# Minibinder variants against ribosomal protein bL17

Target sequence: MSYIQKRGQNTAWRTALMRNLTTELIINESLEVTQTRAKELRRHFDHMITLAKRGDLHSRRQAASWLRDIDADKKETALQKLFNKLAKKYENRNGGYTSILKLDNRKGDNAPMVIIKLI

Starting binder sequence: DESDEDRELRERRLRYYRQFYREALRFGPESMDAEAREYYLNFSRLFYRRDNTPEVRRMYLEVLREFGQ

The target is large ribosomal subunit protein bL17 from Mycoplasma mycoides subsp. mycoides SC, and the binder is a 69-residue miniprotein. All structures and outcomes here are computed predictions, not experimental measurements.

The site centres on a target helix bearing Trp13, Leu17, Asn20, Leu21 and Glu24, together with Thr34, Arg37 and a charged loop around Arg68 to Lys74. Binder helix 1 runs from that loop to the target's Trp13, which the binder's connecting loop also touches. Binder helix 2 meets the central helix and the target's Thr34 and Arg37. Each variant is built on, and compared with, the best design so far, called the incumbent.

## Helix 1 and the target surface beneath it

With F27L installed, the design is predicted to be an inferior binder. The binder's Phe27 rests against target Ala12, Trp13 and Ala16, whereas the leucine variant cannot be placed reliably on the target. A broad aromatic ring probably covers this nonpolar patch better than a smaller, branched side chain. Phe27 stays.

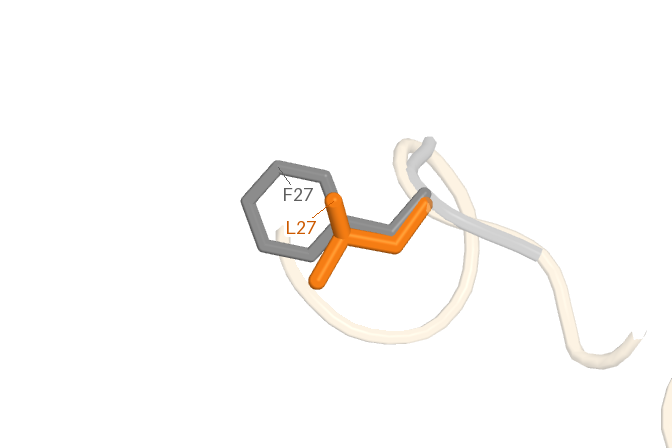
F27L, with the old binder laid onto the new pose, the old side chain gray and the new one orange; target residues, otherwise blue, are too distant to be drawn. Here and below, any dashes link polar atoms that lie close in one sampled model; a bond that most other predictions lack is treated as absent in the text.

Modelling suggests that, upon L9R, the binder gains a great deal of affinity. Its Leu9 only grazes target Asp71 and Lys75, while arginine lies against Asp71 and Lys74 and hydrogen-bonds to the Lys74 backbone. Binder Arg12 also gains a salt bridge to Asp71. This charged loop seems to suit a long polar side chain better than a hydrophobic one. The variant becomes the incumbent.

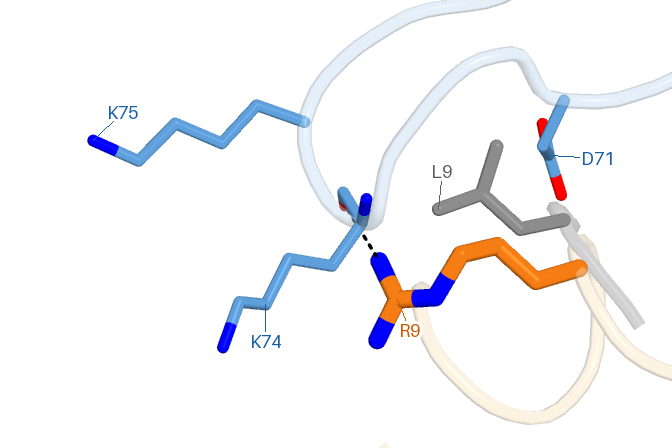
L9R beside target Asp71, Lys74 and Lys75.

The Q19Y replacement sharply reduces predicted affinity. Tyrosine presses against target Arg68, which the binder's Gln19 only brushes in this comparison. The added contact does not explain the loss, and Gln19 is kept.

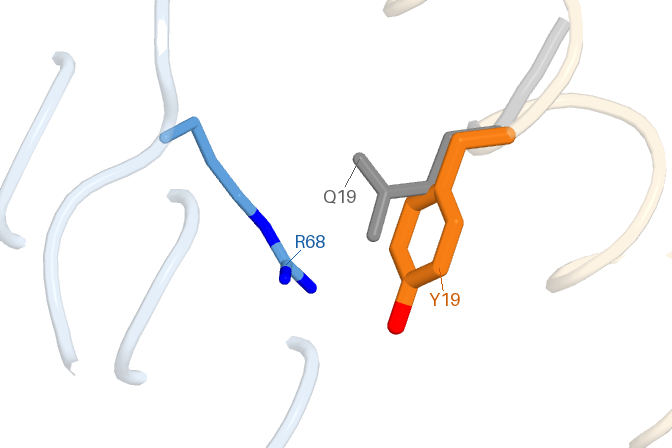
Q19Y beside target Arg68.

Relative to the incumbent, F20L is expected to make the design a better binder. Old and new side chains alike make only marginal contact with target Asn20, but binder Tyr39 now touches target Glu24 and hydrogen-bonds to it. The benefit may be indirect, with the smaller residue letting helix 2 settle differently. Leu20 is carried forward with Arg9.

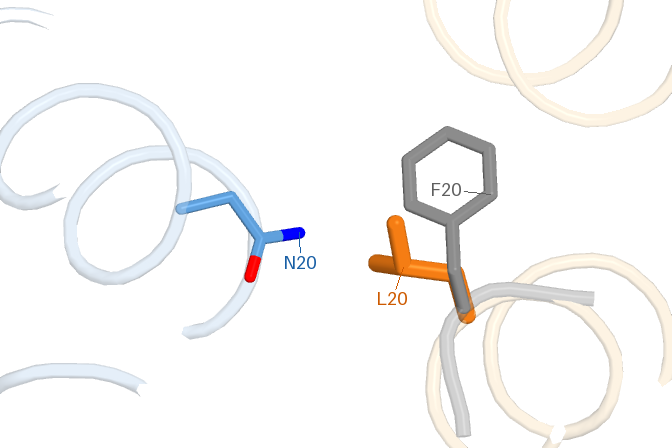
F20L beside target Asn20.

R12N, compared with the incumbent, is predicted to reduce affinity greatly. The binder's Arg12 lies along target Asp69, Ile70 and Asp71 and forms a salt bridge with Asp71, which asparagine scarcely reaches. The pose shifts, and binder Arg9 loses its hydrogen bond to target Lys74. Arginine's length and charge probably anchor the helix to this acidic stretch, and it is retained.

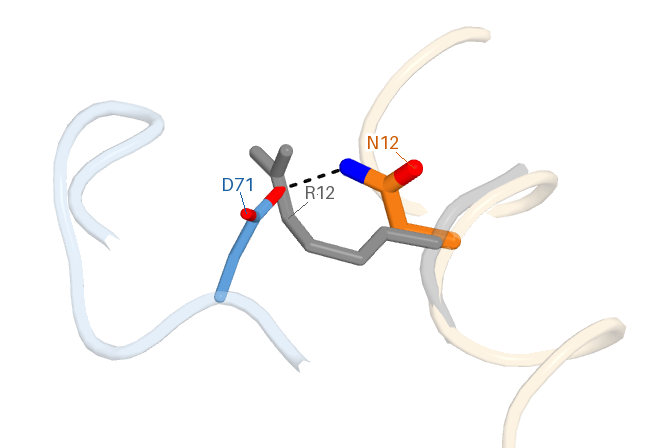
R12N near target Asp71, with the old binder laid onto the new pose.

## The target's central helix and charged loop

The Y39K variant loses much of its predicted affinity. The binder's Tyr39 spans target Leu17, Asn20, Leu21 and Glu24 and hydrogen-bonds to Glu24; with lysine, no dependable binding arrangement emerges. Although lysine could in principle pair with glutamate, its thin, flexible chain is probably a poor substitute for a ring over the leucines. The incumbent stands.

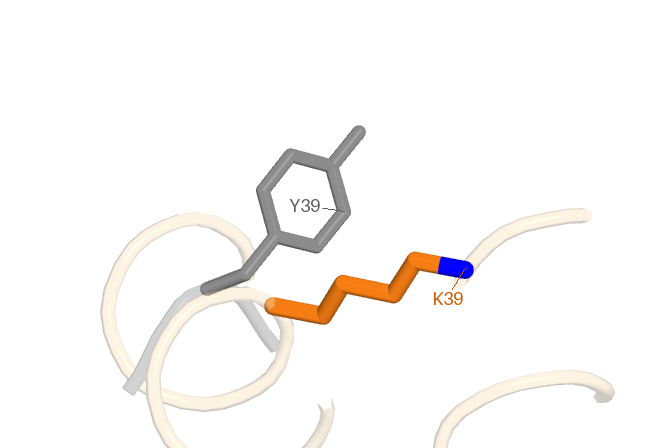
Y39K, with the old binder laid onto the new pose and no target residue near enough to draw.

With Q19D/D33S installed, the design is predicted to be a far inferior binder. Binder Gln19 leans on target Arg68 in the incumbent, but Asp19 makes no lasting contact. Binder Ser33 still touches target Trp13 but lacks the aspartate's salt bridge to Arg37. Hydrogen bonds from binder Glu35 to the target's Thr34 backbone and from binder Tyr39 to target Glu24 also disappear. The loss cannot be assigned to either replacement alone, and neither is kept.

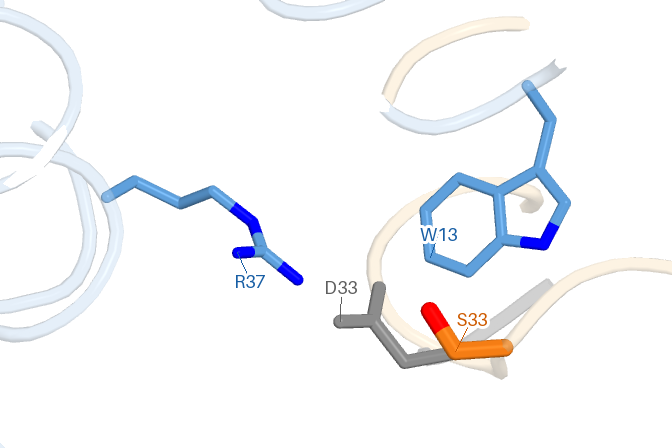
D33S beside target Trp13 and Arg37.

Modelling suggests that, upon R9E/Q19D, the binder roughly retains its affinity. Its Glu9 touches target Asp71 despite their like charges and loses the hydrogen bond to Lys74, while Asp19 again finds no steady partner. Binder Glu5 now meets target Lys75, and binder Arg13 takes over from Arg12 against target Ile70, which may compensate. A positive charge at binder position 9 thus appears dispensable, at least in this pairing. The incumbent is unchanged.

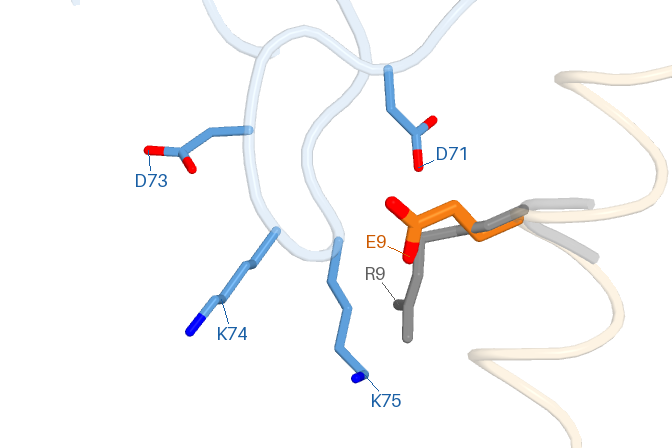
R9E among target Asp71, Asp73, Lys74 and Lys75.

The R9K replacement is about neutral with respect to predicted affinity. Lysine gives up the contact with target Asp71 but still lies against Lys74 and bonds to its backbone. This fits a position that accepts various long polar side chains. Arg9 stays.

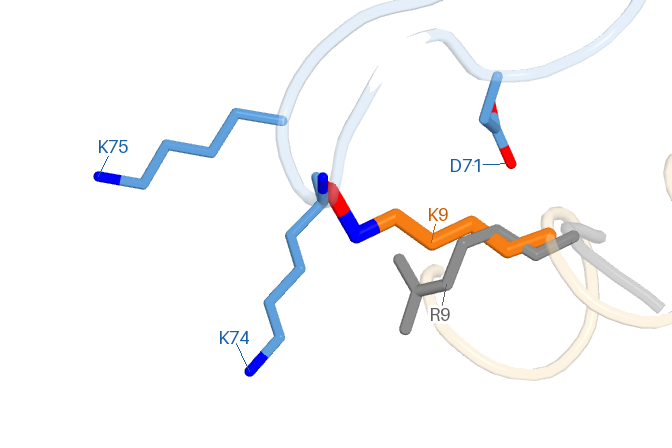
R9K beside target Asp71, Lys74 and Lys75.

## The binder's connecting loop

Relative to the incumbent, M32I is expected to give a roughly equivalent binder. Methionine and isoleucine both rest on target Trp13, so either hydrophobic shape appears to serve. Met32 remains.

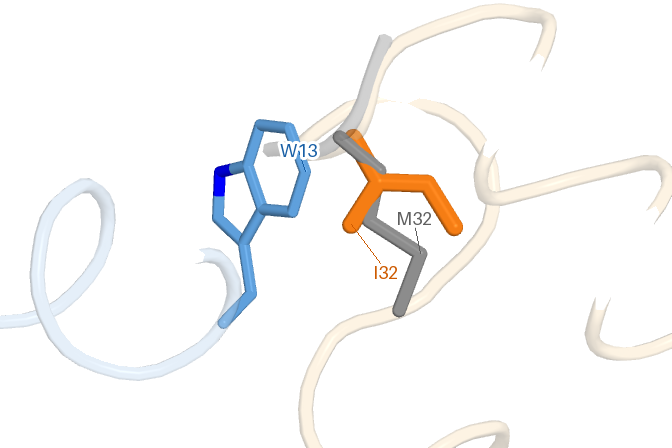
M32I beside target Trp13.

D33W, compared with the incumbent, is predicted to reduce affinity severely. The binder's Asp33 touches target Trp13 and pairs with Arg37, while tryptophan holds no stable contact. The pose moves, and binder Arg9, Ser31 and Glu35 lose hydrogen bonds to target Lys74, Trp13 and Thr34, respectively. A small acidic residue here probably helps keep the wider interface aligned. Asp33 is kept.

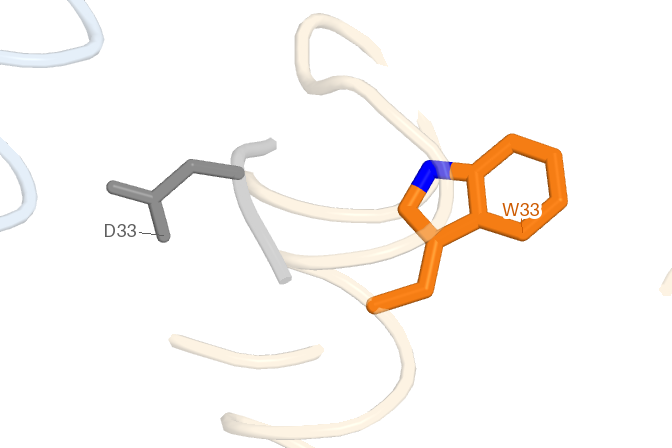
D33W, with the old binder laid onto the new pose and no target residue near enough to draw.

## Helix 2 and the target surface around Leu17, Glu24 and Thr34

The Y39Q variant suffers a large loss of predicted affinity. Of the target residues that tyrosine covers, glutamine reaches only Leu17, and the hydrogen bond to Glu24 is gone. A polar tip without a ring seems insufficient here, and the incumbent stands.

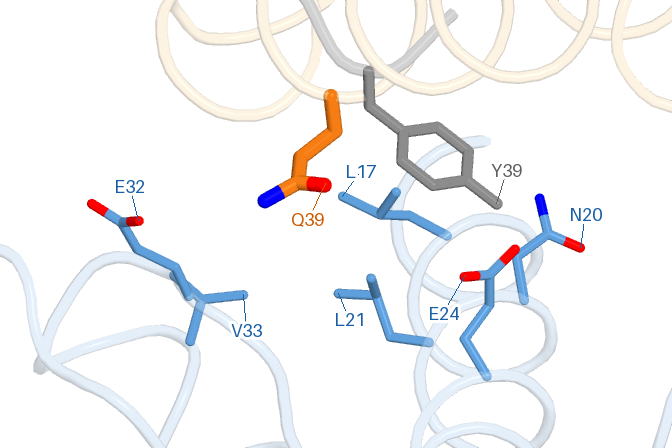
Y39Q with target Leu17, Asn20, Leu21, Glu24 and nearby residues.

With R26L/E35I installed, the design is predicted to be a much poorer binder. In the incumbent, binder Arg26 only skims target Gln9, whereas binder Glu35 hydrogen-bonds to the backbone and side chain of target Thr34 and forms a salt bridge with Arg37. The variant has no trustworthy pose. Isoleucine cannot supply those polar bonds, which is a plausible cause, but the two replacements are not tested apart. Both are dropped.

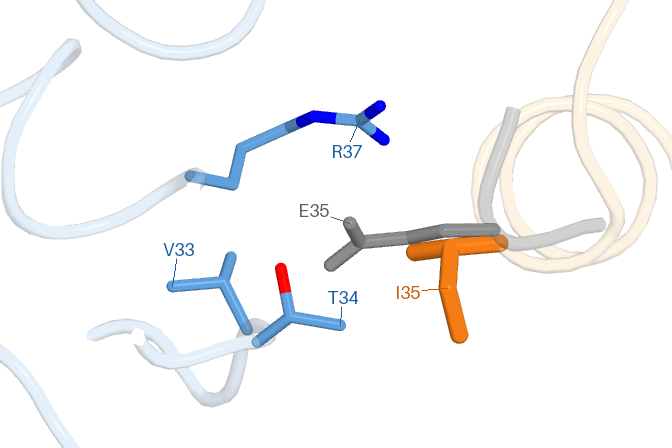
E35I beside target Val33, Thr34 and Arg37.

Modelling suggests that, upon Y39W/F43R, the binder gains affinity by a wide margin. Its Trp39, like tyrosine, covers target Leu17, Asn20, Leu21 and Glu24 and hydrogen-bonds to Glu24. Binder Phe43 has no steady contact in the incumbent, whereas Arg43 forms a salt bridge with that same glutamate. Binder Tyr16 and Tyr40 also gain hydrogen bonds to target Asn20. The larger ring and the complementary charge may both contribute, and the pair enters the new incumbent together.

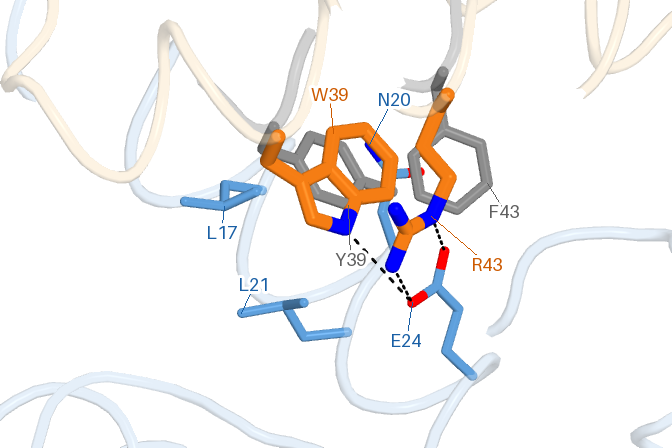
Y39W/F43R beside target Leu17, Asn20, Leu21 and Glu24.

The W39L replacement strongly reduces predicted affinity. Leucine keeps contact with target Leu17 and Leu21 but not Asn20 or Glu24. Binder Arg43 rests more closely on Glu24, yet binder Tyr40 loses its bond to Asn20. Hydrophobicity alone appears inadequate for this partly polar surface, and Trp39 stays.

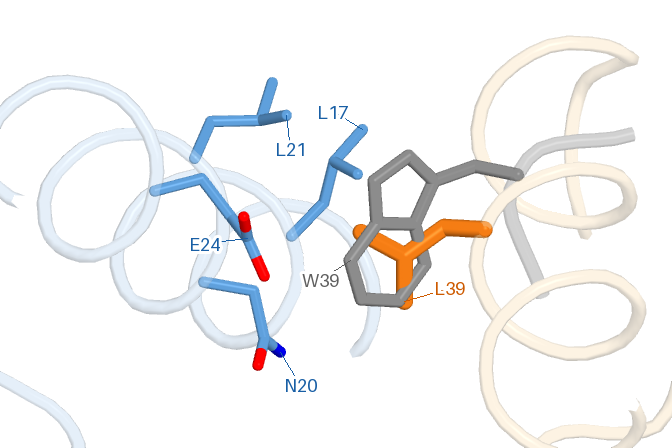
W39L beside target Leu17, Asn20, Leu21 and Glu24.

Relative to the incumbent, R43K is expected to leave the binder about as good. Lysine preserves the salt bridge to target Glu24, suggesting that a positive charge within reach matters more than the group carrying it. Arg43 is retained.

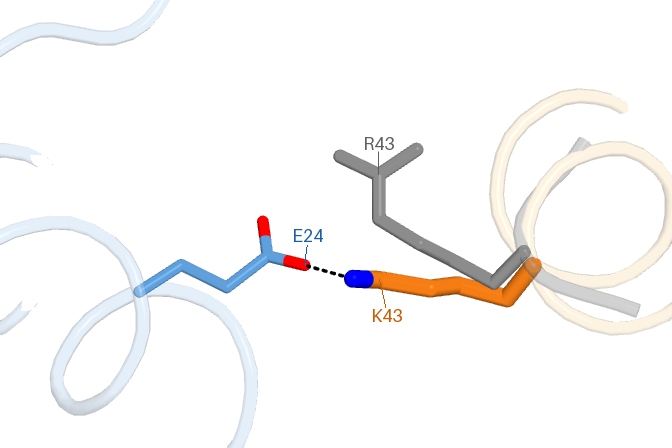
R43K beside target Glu24.

W39E, compared with the incumbent, is predicted to reduce affinity steeply. Glutamate touches only target Leu17, and the binder shifts. Its Arg12 loses close contact with target Asp69, and its Tyr16 and Glu35 lose hydrogen bonds to target Asn20 and the Thr34 backbone. Losing the ring probably hurts again, perhaps compounded by an acid near the target's leucines and Glu24. The incumbent holds.

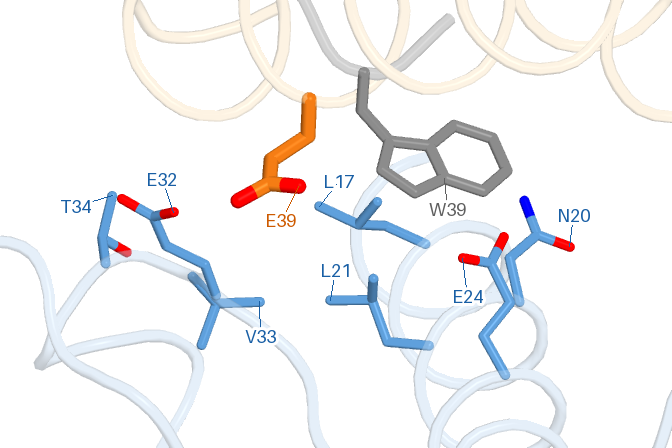
W39E with target Leu17, Asn20, Leu21, Glu24 and Glu32 to Thr34.

The Y40E variant loses a large share of its predicted affinity. The binder's Tyr40 hydrogen-bonds to target Asn20, which glutamate hardly reaches. Binder Tyr16 and Glu23 lose their bonds to Asn20 too, and binder Gln19 leaves target Arg68. New contacts from binder Arg13 to target Ile70 and binder Leu20 to Arg68 do not make up the difference. Tyr40 appears to support a polar network around Asn20, and it stays.

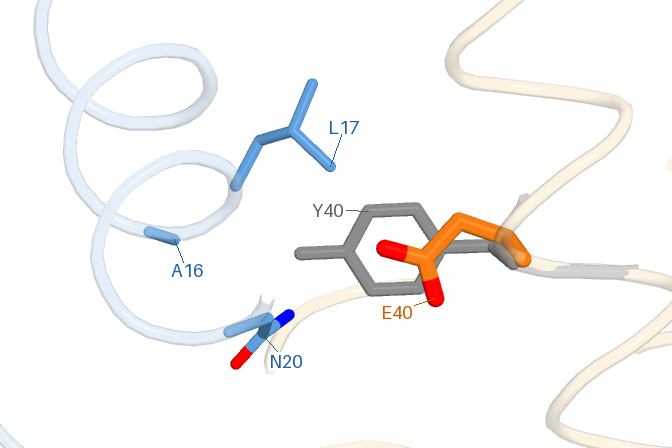
Y40E beside target Ala16, Leu17 and Asn20.

## The interface as a whole

The best design carries L9R/F20L/Y39W/F43R. It is predicted to bind far better than the starting design, and its interface is modelled with confidence.

Final binder sequence: DESDEDRERRERRLRYYRQLYREALRFGPESMDAEAREWYLNRSRLFYRRDNTPEVRRMYLEVLREFGQ

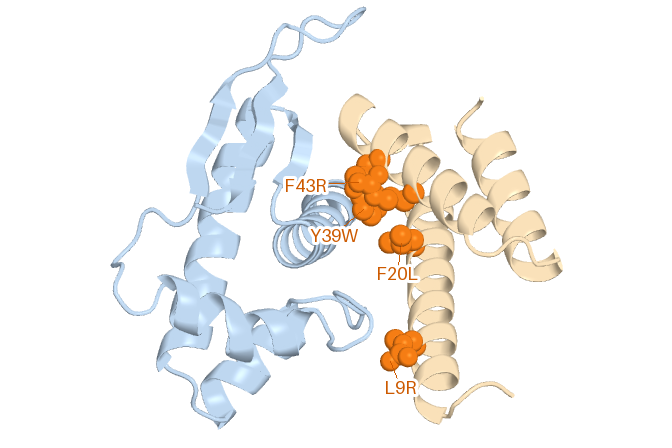
The final complex, with the target pale blue, the binder pale orange and the side chains that differ from the start as orange spheres.

Against the target's central helix, the predictions favor a large aromatic hydrogen-bond donor at binder position 39, covering Leu17 and Leu21 while reaching Glu24. Tryptophan there, combined with arginine or lysine at 43, ranks highest. They also favor binder Tyr40 facing target Asn20, binder Phe27 on the patch around target Trp13, and leucine over phenylalanine at binder position 20.

Around that centre, the favored contacts are polar: binder Arg12 against target Asp69 and Asp71, and binder Asp33 and Glu35 against target Arg37, with Glu35 also bonding to Thr34. Binder position 9 does best with a long polar side chain, and position 32 accepts methionine or isoleucine.

In the binder, the predictions argue against nonaromatic residues at 39, leucine at 9 or 27, a short neutral residue at 12, bulky rings at 19 or 33, and glutamate at 40.